Q: What surface of the target does this binder cover?

A: A patch of loops and short helices, mixing hydrophobic, polar and acidic side chains, on a cytidyltransferase-like domain-containing protein from a Chloroflexota bacterium.

Q: Here is the target: MTKYLKKIINDEYKFLYFDINSNLKDFYSSKNSDDEFFSDFLIFPGSFNPLHPGHLDLIKYGMQYSNKKPIFEISVSNVAKSNLTEIELSTRINQFNKKFPVLITNKSTFFEKAEIFVGSDFLIGGDTLVRLFDTQFYDDINNCSEIYDCLFNLKIKGTKFIVGGRKVDNKFIDVESILIPNNLQEMFIQIPRDVFESEFASNKIRNQKKSK

And the starting 93-residue minibinder: MDREEVLNLGKLLLAVGAIENEEEREEIWKELREEFEEEGNLEAFRQIRIVALAFRFEAKLQGLTTKEEIKEFFERYEDYFFQTYERYRRRLE

Folding the sequences together gives this model.
């Protein structure tokens, strides 16, 4: 683990791939991975500290709107730099044992991740979507036309974003909360609010029956 | 801001966005931003700027790059520009 973690941090490896049994299967650049294997992912990025049922529910909803293979992603940039970093990463990876495979990267933005995993879809929350298009964030850097160019390049390579809306300060934040140019609209797929809320209620009922 | 004010700013922002020199472009945007902030119109400036940037992206996809081409594109779609701004503003309120 320490050897592979150093190579990820130093950008010598683009990613690590852990299978459904939490076994490391690939620890190299995209050149050494099976492109068919990685080009067909629905990637759910997060810290998962800890993984909880809401994360599992969200990726299951996302799978209804993408025919690509679900996988979680953890960036080492989201893990505290400490003497226990290797142990913390192993602990987070093991949460997915017998549930889902896991990608490890040293990338902080979904644009950087999308350049590694060409043609993969991404599962994101409404709050992540708003941060991407926040006008205050882009007032002090290169304009929104640069972000639209980056998105267009991802679109022509087959990337889509599956958006799970969420309520923030009594407002529902989703795809309609931002300005998306017409040529980019089809790459954003909104999980309908009615479907999301209905399935959440069903899970509450099932959980209550189990606890009885 | 009324329709005429929105369209005048949108046209200006599209023209500034077509300037190739990045430092010149950013300086002009900063000056415009400061002017509208002093007038109490900073939020409208930000919203109109984002709509203008989306329009410039669409014009670029059609191969329209000169100031004259972008001006003609904007004039052809003025109603759509204003409707887009109004829809965007309402979503943010």
């Amino acid at each position: 683990m320490t050897k592979y973690l150093k190579k990820i941090i130093n950008d010598e490896y683009k990613f690590l791939y852990f299978d459904i049994n939490s076994n490391l299967k690939d620890f190299y650049s995209s050149k050494n991975s099976d492109d068919e294997f990685f080009s067909d992912f629905l990637i759910f990025p997060g810290s998962f500290n800890p993984l909880h049922p809401g994360h599992l529910d969200l990726i299951k909803y996302g799978m209804q709107y993408s025919n690509k293979k679900p996988i979680f992603e953890i960036s080492v940039s989201n893990v505290a730099k400490s003497n226990l970093t290797e142990i913390e990463l192993s602990t987070r990876i093991n949460q997915f044992n017998k549930k889902f495979p896991v990608l490890i990267t040293n990338k902080s933005t979904f644009f950087e991740k999308a350049e590694i995993f060409v043609g993969s879809d991404f599962l994101i929350g409404g709050d992540t979507l708003v941060r991407l298009f926040d006008t205050q964030f882009y007032d002090d850097i290169n304009n929104c036309s640069e972000i639209y160019d980056c998105l267009f390049n991802l679109k022509i390579k087959g990337t889509k974003f599956i958006v799970g809306g969420r309520k923030v300060d009594n407002k529902f934040i989703d795809v309609e909360s931002i300005l998306i140019p017409n040529n980019l609209q089809e790459m954003f797929i909104q999980i309908p609010r009615d479907v999301f809320e209905s399935e959440f209620a069903s899970n509450k009922i099932r959980n209550q029956k189990k606890s009885k | 801001m009324d329709r005429e004010e929105v369209l005048n700013l949108g046209k200006l922002l599209l023209a500034v966005g077509a300037i190739e020199n990045e430092e010149e472009r950013e300086e002009i945007w900063k000056e415009l931003r400061e002017e509208f902030e002093e007038e109490g119109n900073l939020e409208a400036f930000r919203q109109i700027r984002i709509v203008a940037l989306a329009f410039r992206f669409e014009a670029k996809l059609q191969g329209l790059t000169t100031k004259e081409e972008i001006k003609e594109f904007f004039e052809r779609y003025e109603d759509y520009f204003f409707q887009t701004y109004e829809r965007y503003r309402r979503r943010l309120e």

How should I read the results?

A: Every structure and outcome is computed, with no experimental confirmation. Substitutions are always in the binder, and each round is compared with the working design, the best so far. Residues numbered above 93 belong to the target.

Q: The first round changes Glu22 to Ile and Phe57 to Leu. Glu22 grazes the target's Asn142, while Phe57, in helix 3, lies against Tyr148, Phe152, Pro181 and Leu184. Is this an improvement?

A: No, it's predicted to be a large step backward. The binder cannot be placed reliably, so there are no new contacts to interpret. Losing the ring may matter, but the two substitutions cannot be separated.

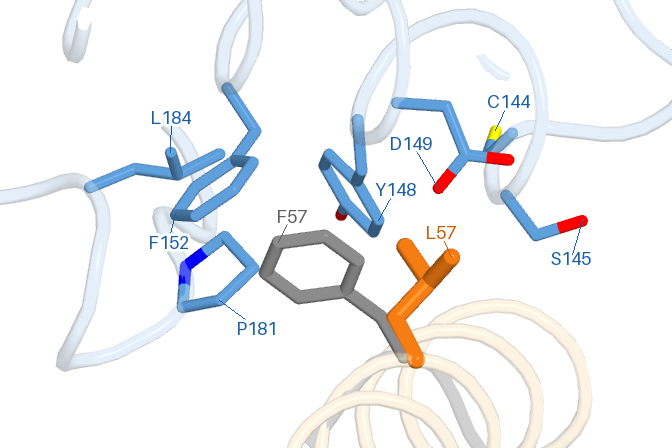
Phe57 to Leu, overlaid on the earlier pose near Tyr148, Phe152 and Pro181, with the old side chain gray, the new one orange and target residues blue. Only one of the repeated predictions is pictured each time, with dashes for its possible hydrogen bonds; some don't hold up in repeat predictions, and the text doesn't count them.

Q: Ala54, in helix 3, touches the target's Tyr148. Is binding lost with Ala54 to Tyr?

A: No, predicted binding is gained, and Tyr54 is kept. The pose shifts, and the ring reaches Leu179 and Pro181 as well as Tyr148, probably filling hydrophobic space that alanine leaves empty.

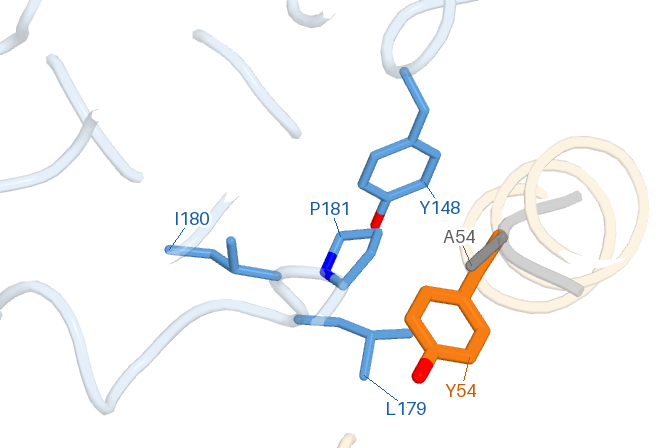
Ala54 to Tyr, beside target Tyr148, Leu179 and Pro181.

Q: Glu26, in helix 2, has no steady partner, and Arg46, in helix 3, hydrogen-bonds to the target's Gln136. How do Glu26 to Arg and Arg46 to Asn together affect recognition?

A: Modelled recognition improves, and both carry forward. Arg26 meets Asp139, and Asn46 hydrogen-bonds to Thr135. A positive charge plausibly suits that acidic loop, though neither substitution can take the credit alone.

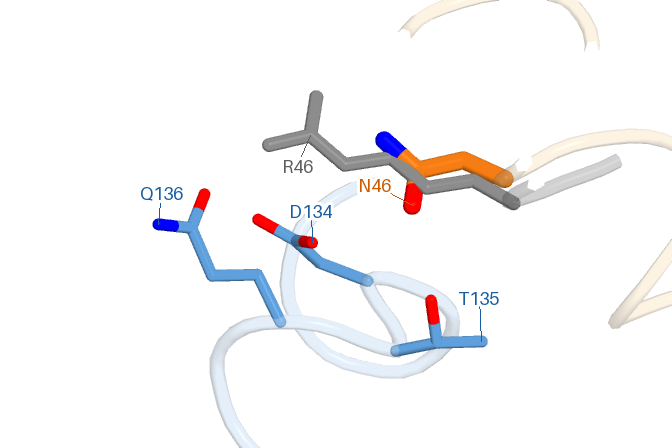
Arg46 to Asn, beside target Asp134, Thr135 and Gln136.

Q: Tyr54 spans the target's Tyr148, Leu179 and Pro181. What is the predicted consequence of Tyr54 to Ile?

A: Decline, and a large one. Isoleucine touches the same residues, but the pose shifts and the binder's Arg25 and Trp29 lose Ser145. A short, branched side chain may seat the helix less well than a broad ring.

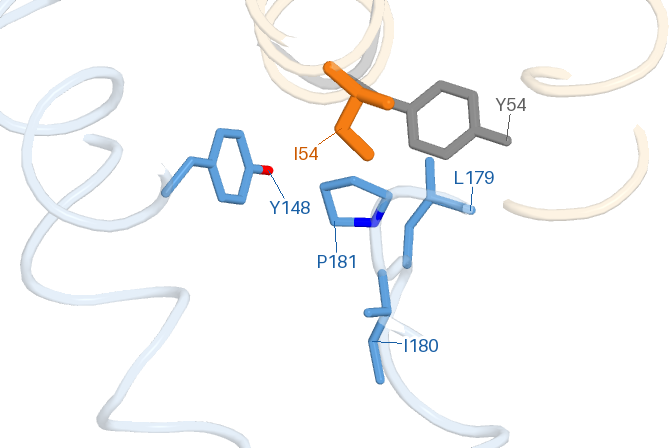
Tyr54 to Ile, beside target Tyr148, Leu179 and Pro181.

Q: Lys60, in helix 3, forms salt bridges with the target's Glu146 and Asp149. Is binding preserved with Lys60 to Arg?

A: Yes, essentially preserved in the prediction. Arginine makes the same bridges, suggesting that either positive side chain serves. The working design keeps lysine.

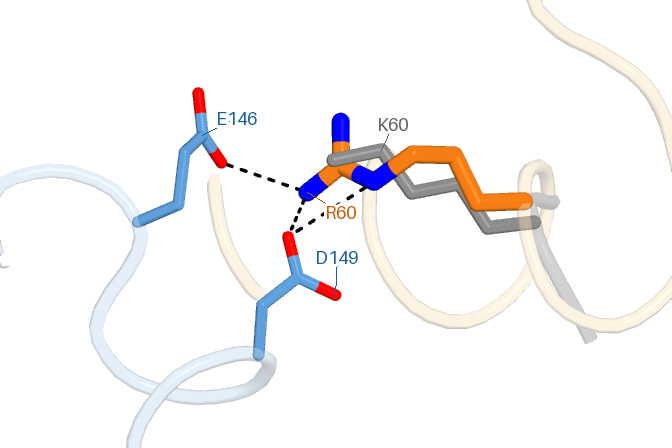
Lys60 to Arg, beside target Glu146 and Asp149.

Q: Gly17, in helix 1, just brushes the target's Glu146. Is Gly17 to Asn an improvement over the working design?

A: No, it's a predicted step backward. Asn17 hydrogen-bonds to Glu146, but the binder's Leu53 loses that residue and its Trp29 loses Ser145. A side chain here may disturb neighbouring packing.

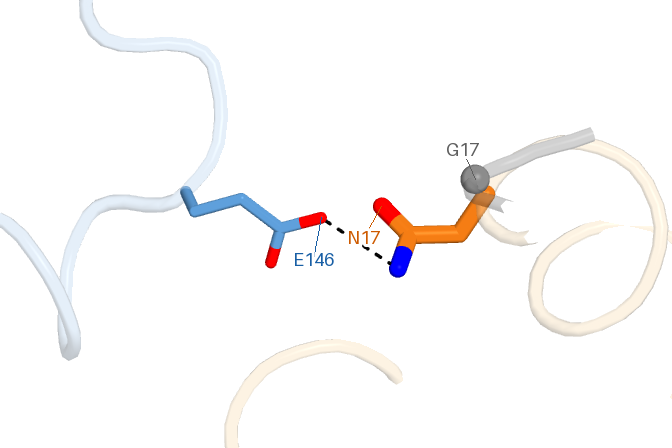
Gly17 to Asn, beside target Glu146.

Q: Arg49, in helix 3, rests on the target's Thr135 and forms a salt bridge with Asp139. Is binding lost with Arg49 to Gln?

A: Yes, computed binding declines sharply. Glutamine touches Ile141 instead, and the bridge is gone. Removing positive charge beside this acidic loop is a likely cause.

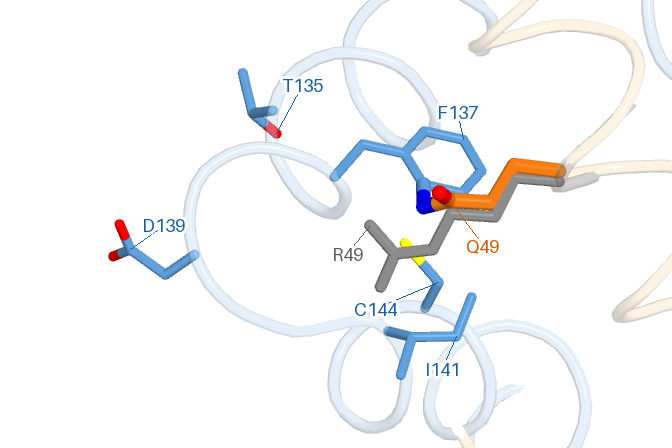
Arg49 to Gln, beside target Thr135, Asp139 and Ile141.

Q: Leu53, in helix 3, nestles against the target's Glu146, Ile147 and Tyr148. Could you help me understand the effect of Leu53 to Val on recognition?

A: Predicted recognition suffers greatly. Valine keeps Tyr148 but otherwise meets Cys144 and Ser145. It may be too short to reach Ile147, and its branching near the backbone suits helices less well.

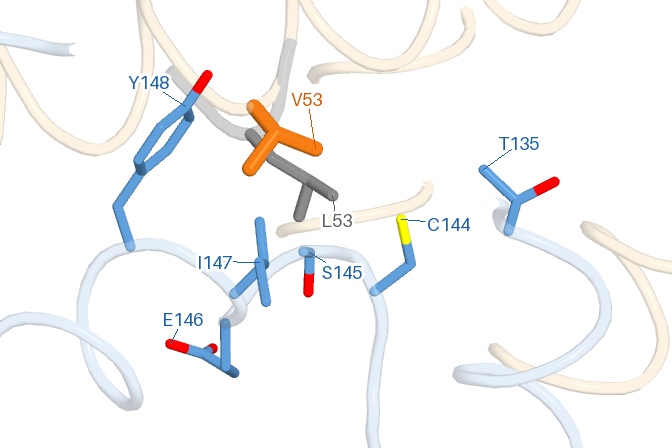
Leu53 to Val, beside target Cys144, Ser145, Ile147 and Tyr148.

Q: Tyr54 contacts the target's Tyr148, Leu179 and Pro181, and Tyr88, in helix 4, covers Ile178 and Leu179. What verdict describes the prediction for Tyr54 to Ile with Tyr88 to Gln?

A: Decline, a steep one. Ile54 keeps its partners, but Gln88 loses Ile178 and the binder shifts. Ile54 alone already does great harm, so the cost of Gln88 is unclear.

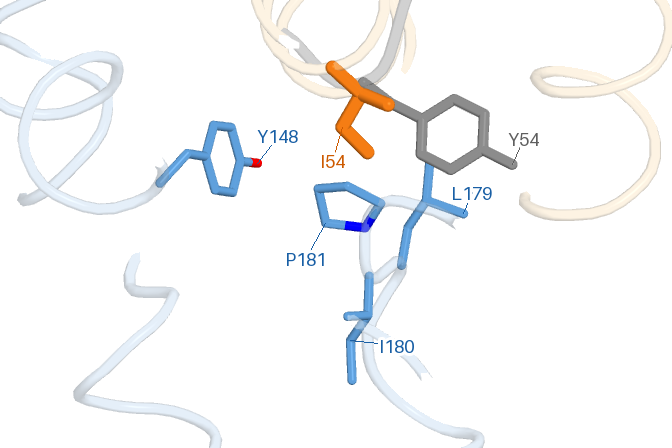
Tyr54 to Ile in the double variant, beside target Tyr148, Leu179 and Pro181.

Q: Gly17 skims the target's Glu146, and Leu92, in helix 4, touches Ser177. Is binding preserved with Gly17 to Arg and Leu92 to Ile?

A: No, it's predicted to be reduced. Arg17 gains a salt bridge to Glu146 and a hydrogen bond to Ser145, while Ile92 keeps Ser177 and bonds through its backbone to Lys171. However, the binder's Arg25 and Trp29 lose Ser145. Crowding at position 17 would fit, though this pair doesn't isolate it.

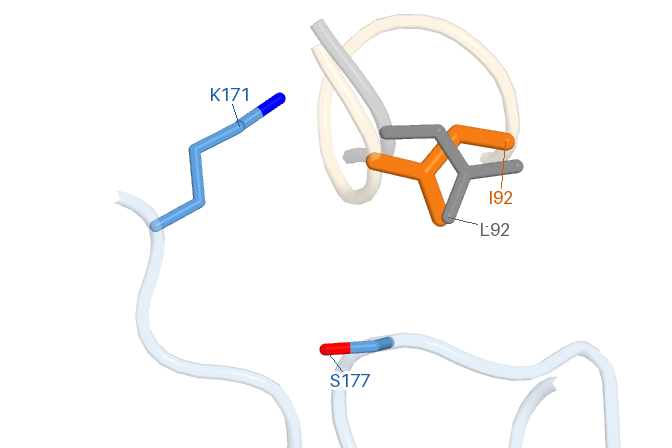
Leu92 to Ile, beside target Lys171 and Ser177.

Q: Val51, in helix 3, scarcely reaches the target's Leu179. Is Val51 to Ile an improvement?

A: No, it's a computed step backward. Isoleucine makes equally little contact, and the binder's Ile50 trades Leu179 for Tyr148. The contacts don't clearly explain the loss.

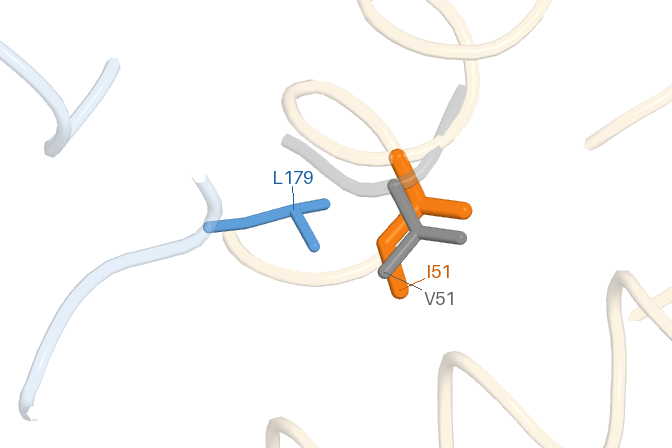
Val51 to Ile, beside target Leu179.

Q: Phe57 now sits among the target's Tyr148, Asp149, Phe152, Pro181, Asn183 and Leu184, with Leu92 still on Ser177. Is binding lost with Phe57 to Tyr plus Leu92 to Ile?

A: No, predicted binding is preserved, though neither is adopted. Tyr57 gives up Phe152 and hydrogen-bonds to Asn183, while Ile92 retains Ser177. Either aromatic ring seems to fit.

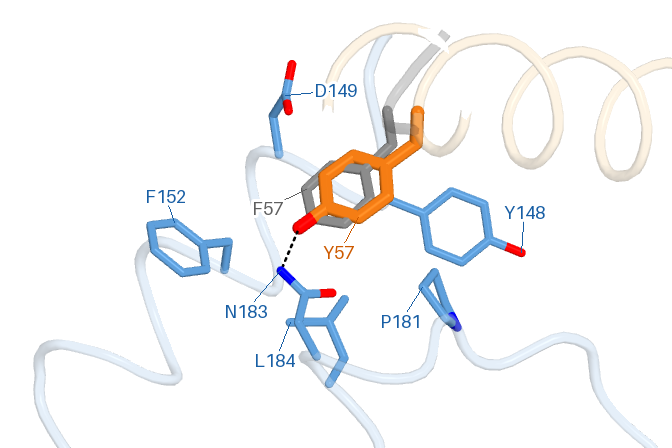
Phe57 to Tyr, beside target Tyr148, Phe152 and Asn183.

Q: Ile50, in helix 3, contacts the target's Phe133, Thr135 and Leu179. What does Ile50 to Leu do to recognition?

A: Recognition is predicted to improve, and Leu50 joins the working design. It exchanges Leu179 for Tyr148, and the binder's Arg26 gains hydrogen bonds to the backbone of Tyr138 and Asp140. Leucine's shape may let the binder settle better against that loop.

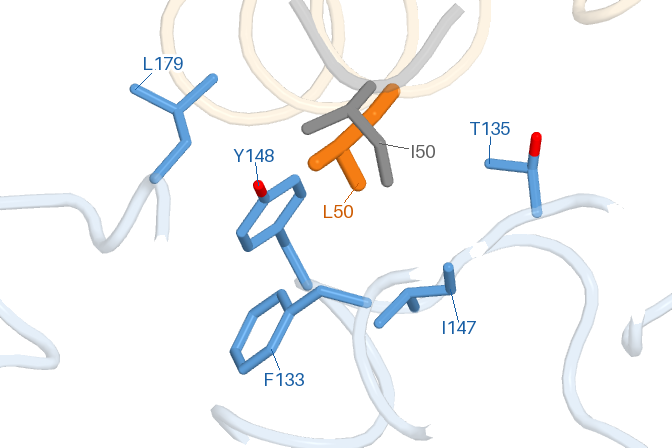
Ile50 to Leu, beside target Phe133, Thr135, Tyr148 and Leu179.

Q: Arg49 now simply leans on the target's Thr135. What is expected from Arg49 to Glu?

A: Decline, by a wide margin. Glutamate hydrogen-bonds to Thr135 and touches Ile141, but the pose moves, the binder's Glu22 nears the like-charged Asp140, and Arg26 loses its bonds to the target backbone. The acidic loop probably repels the added negative charge.

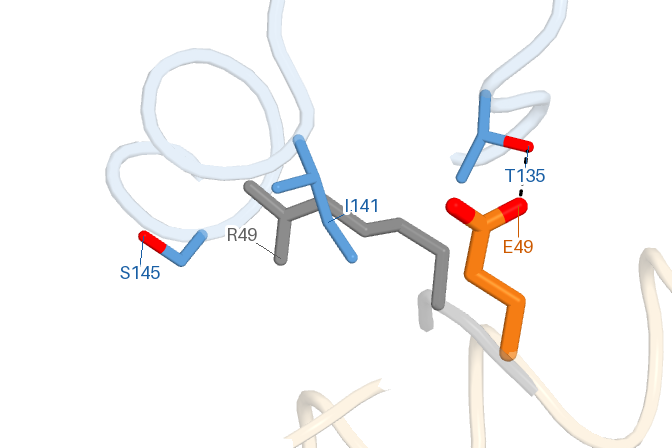
Arg49 to Glu, beside target Thr135, Ile141 and Ser145.

Q: Phe57 still meets the target's Tyr148, Asp149, Phe152, Pro181, Asn183 and Leu184. Is binding preserved with Phe57 to Ile?

A: No, modelled binding is greatly reduced. Isoleucine holds only Tyr148 and Pro181, suggesting that hydrophobicity without the reach of a ring is insufficient here.

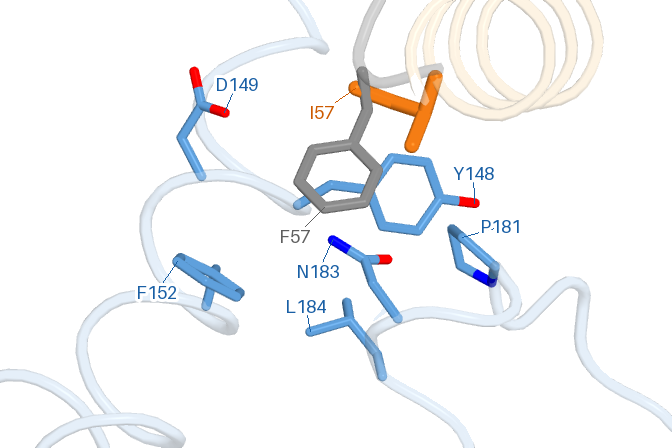
Phe57 to Ile, beside target Tyr148, Phe152, Pro181 and Leu184.

Q: Leu50 lies against the target's Phe133, Thr135 and Tyr148. Is Leu50 to Val an improvement?

A: No, it's a step backward in the prediction. Valine touches Phe133 and Leu179 but misses Thr135 and Tyr148. Like isoleucine, it branches near the backbone, which appears to fit less well.

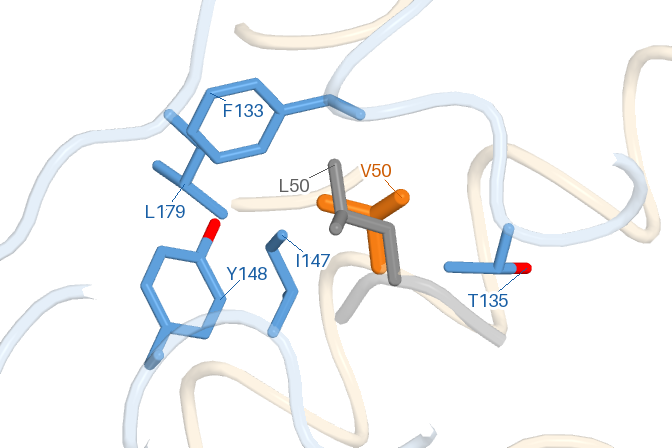
Leu50 to Val, beside target Phe133, Thr135, Tyr148 and Leu179.

Q: Which design comes out best overall?

A: The one combining Glu26 to Arg, Arg46 to Asn, Ile50 to Leu and Ala54 to Tyr. It is predicted to bind far better than the start, with a confidently modelled interface.

Its sequence is: MDREEVLNLGKLLLAVGAIENEEERREIWKELREEFEEEGNLEAFNQIRLVALYFRFEAKLQGLTTKEEIKEFFERYEDYFFQTYERYRRRLE

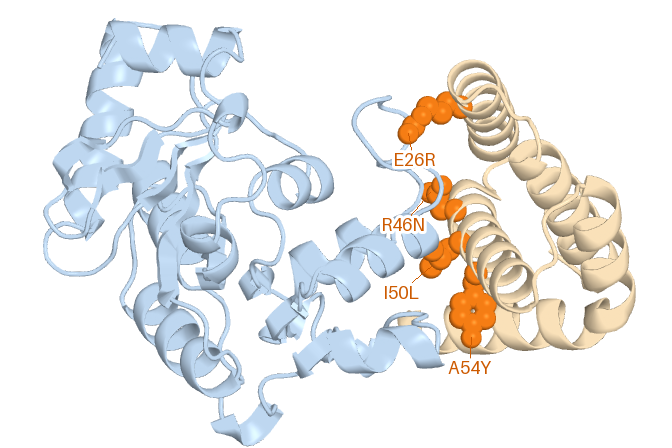
The final complex, with the target pale blue, the binder pale orange and side chains that differ from the start as orange spheres.

Q: So what does this target want from a binder?

A: The predictions favor a hydrophobic face on helix 3 around the target's Tyr148: leucines at 50 and 53, tyrosine at 54 and an aromatic ring at 57. Beside it, they favor positive charge toward the target's acidic residues, with arginine at 49 and lysine or arginine at 60. Arg26 and Asn46 help as a pair, hydrogen-bonding to the loop from Thr135 to Asn143.

They disfavor replacing those leucines with valine or those rings with isoleucine, neutralising or reversing the charge at 49, and enlarging Gly17 or Val51. A new hydrogen bond or salt bridge seems to offer little when neighbouring contacts are lost with it.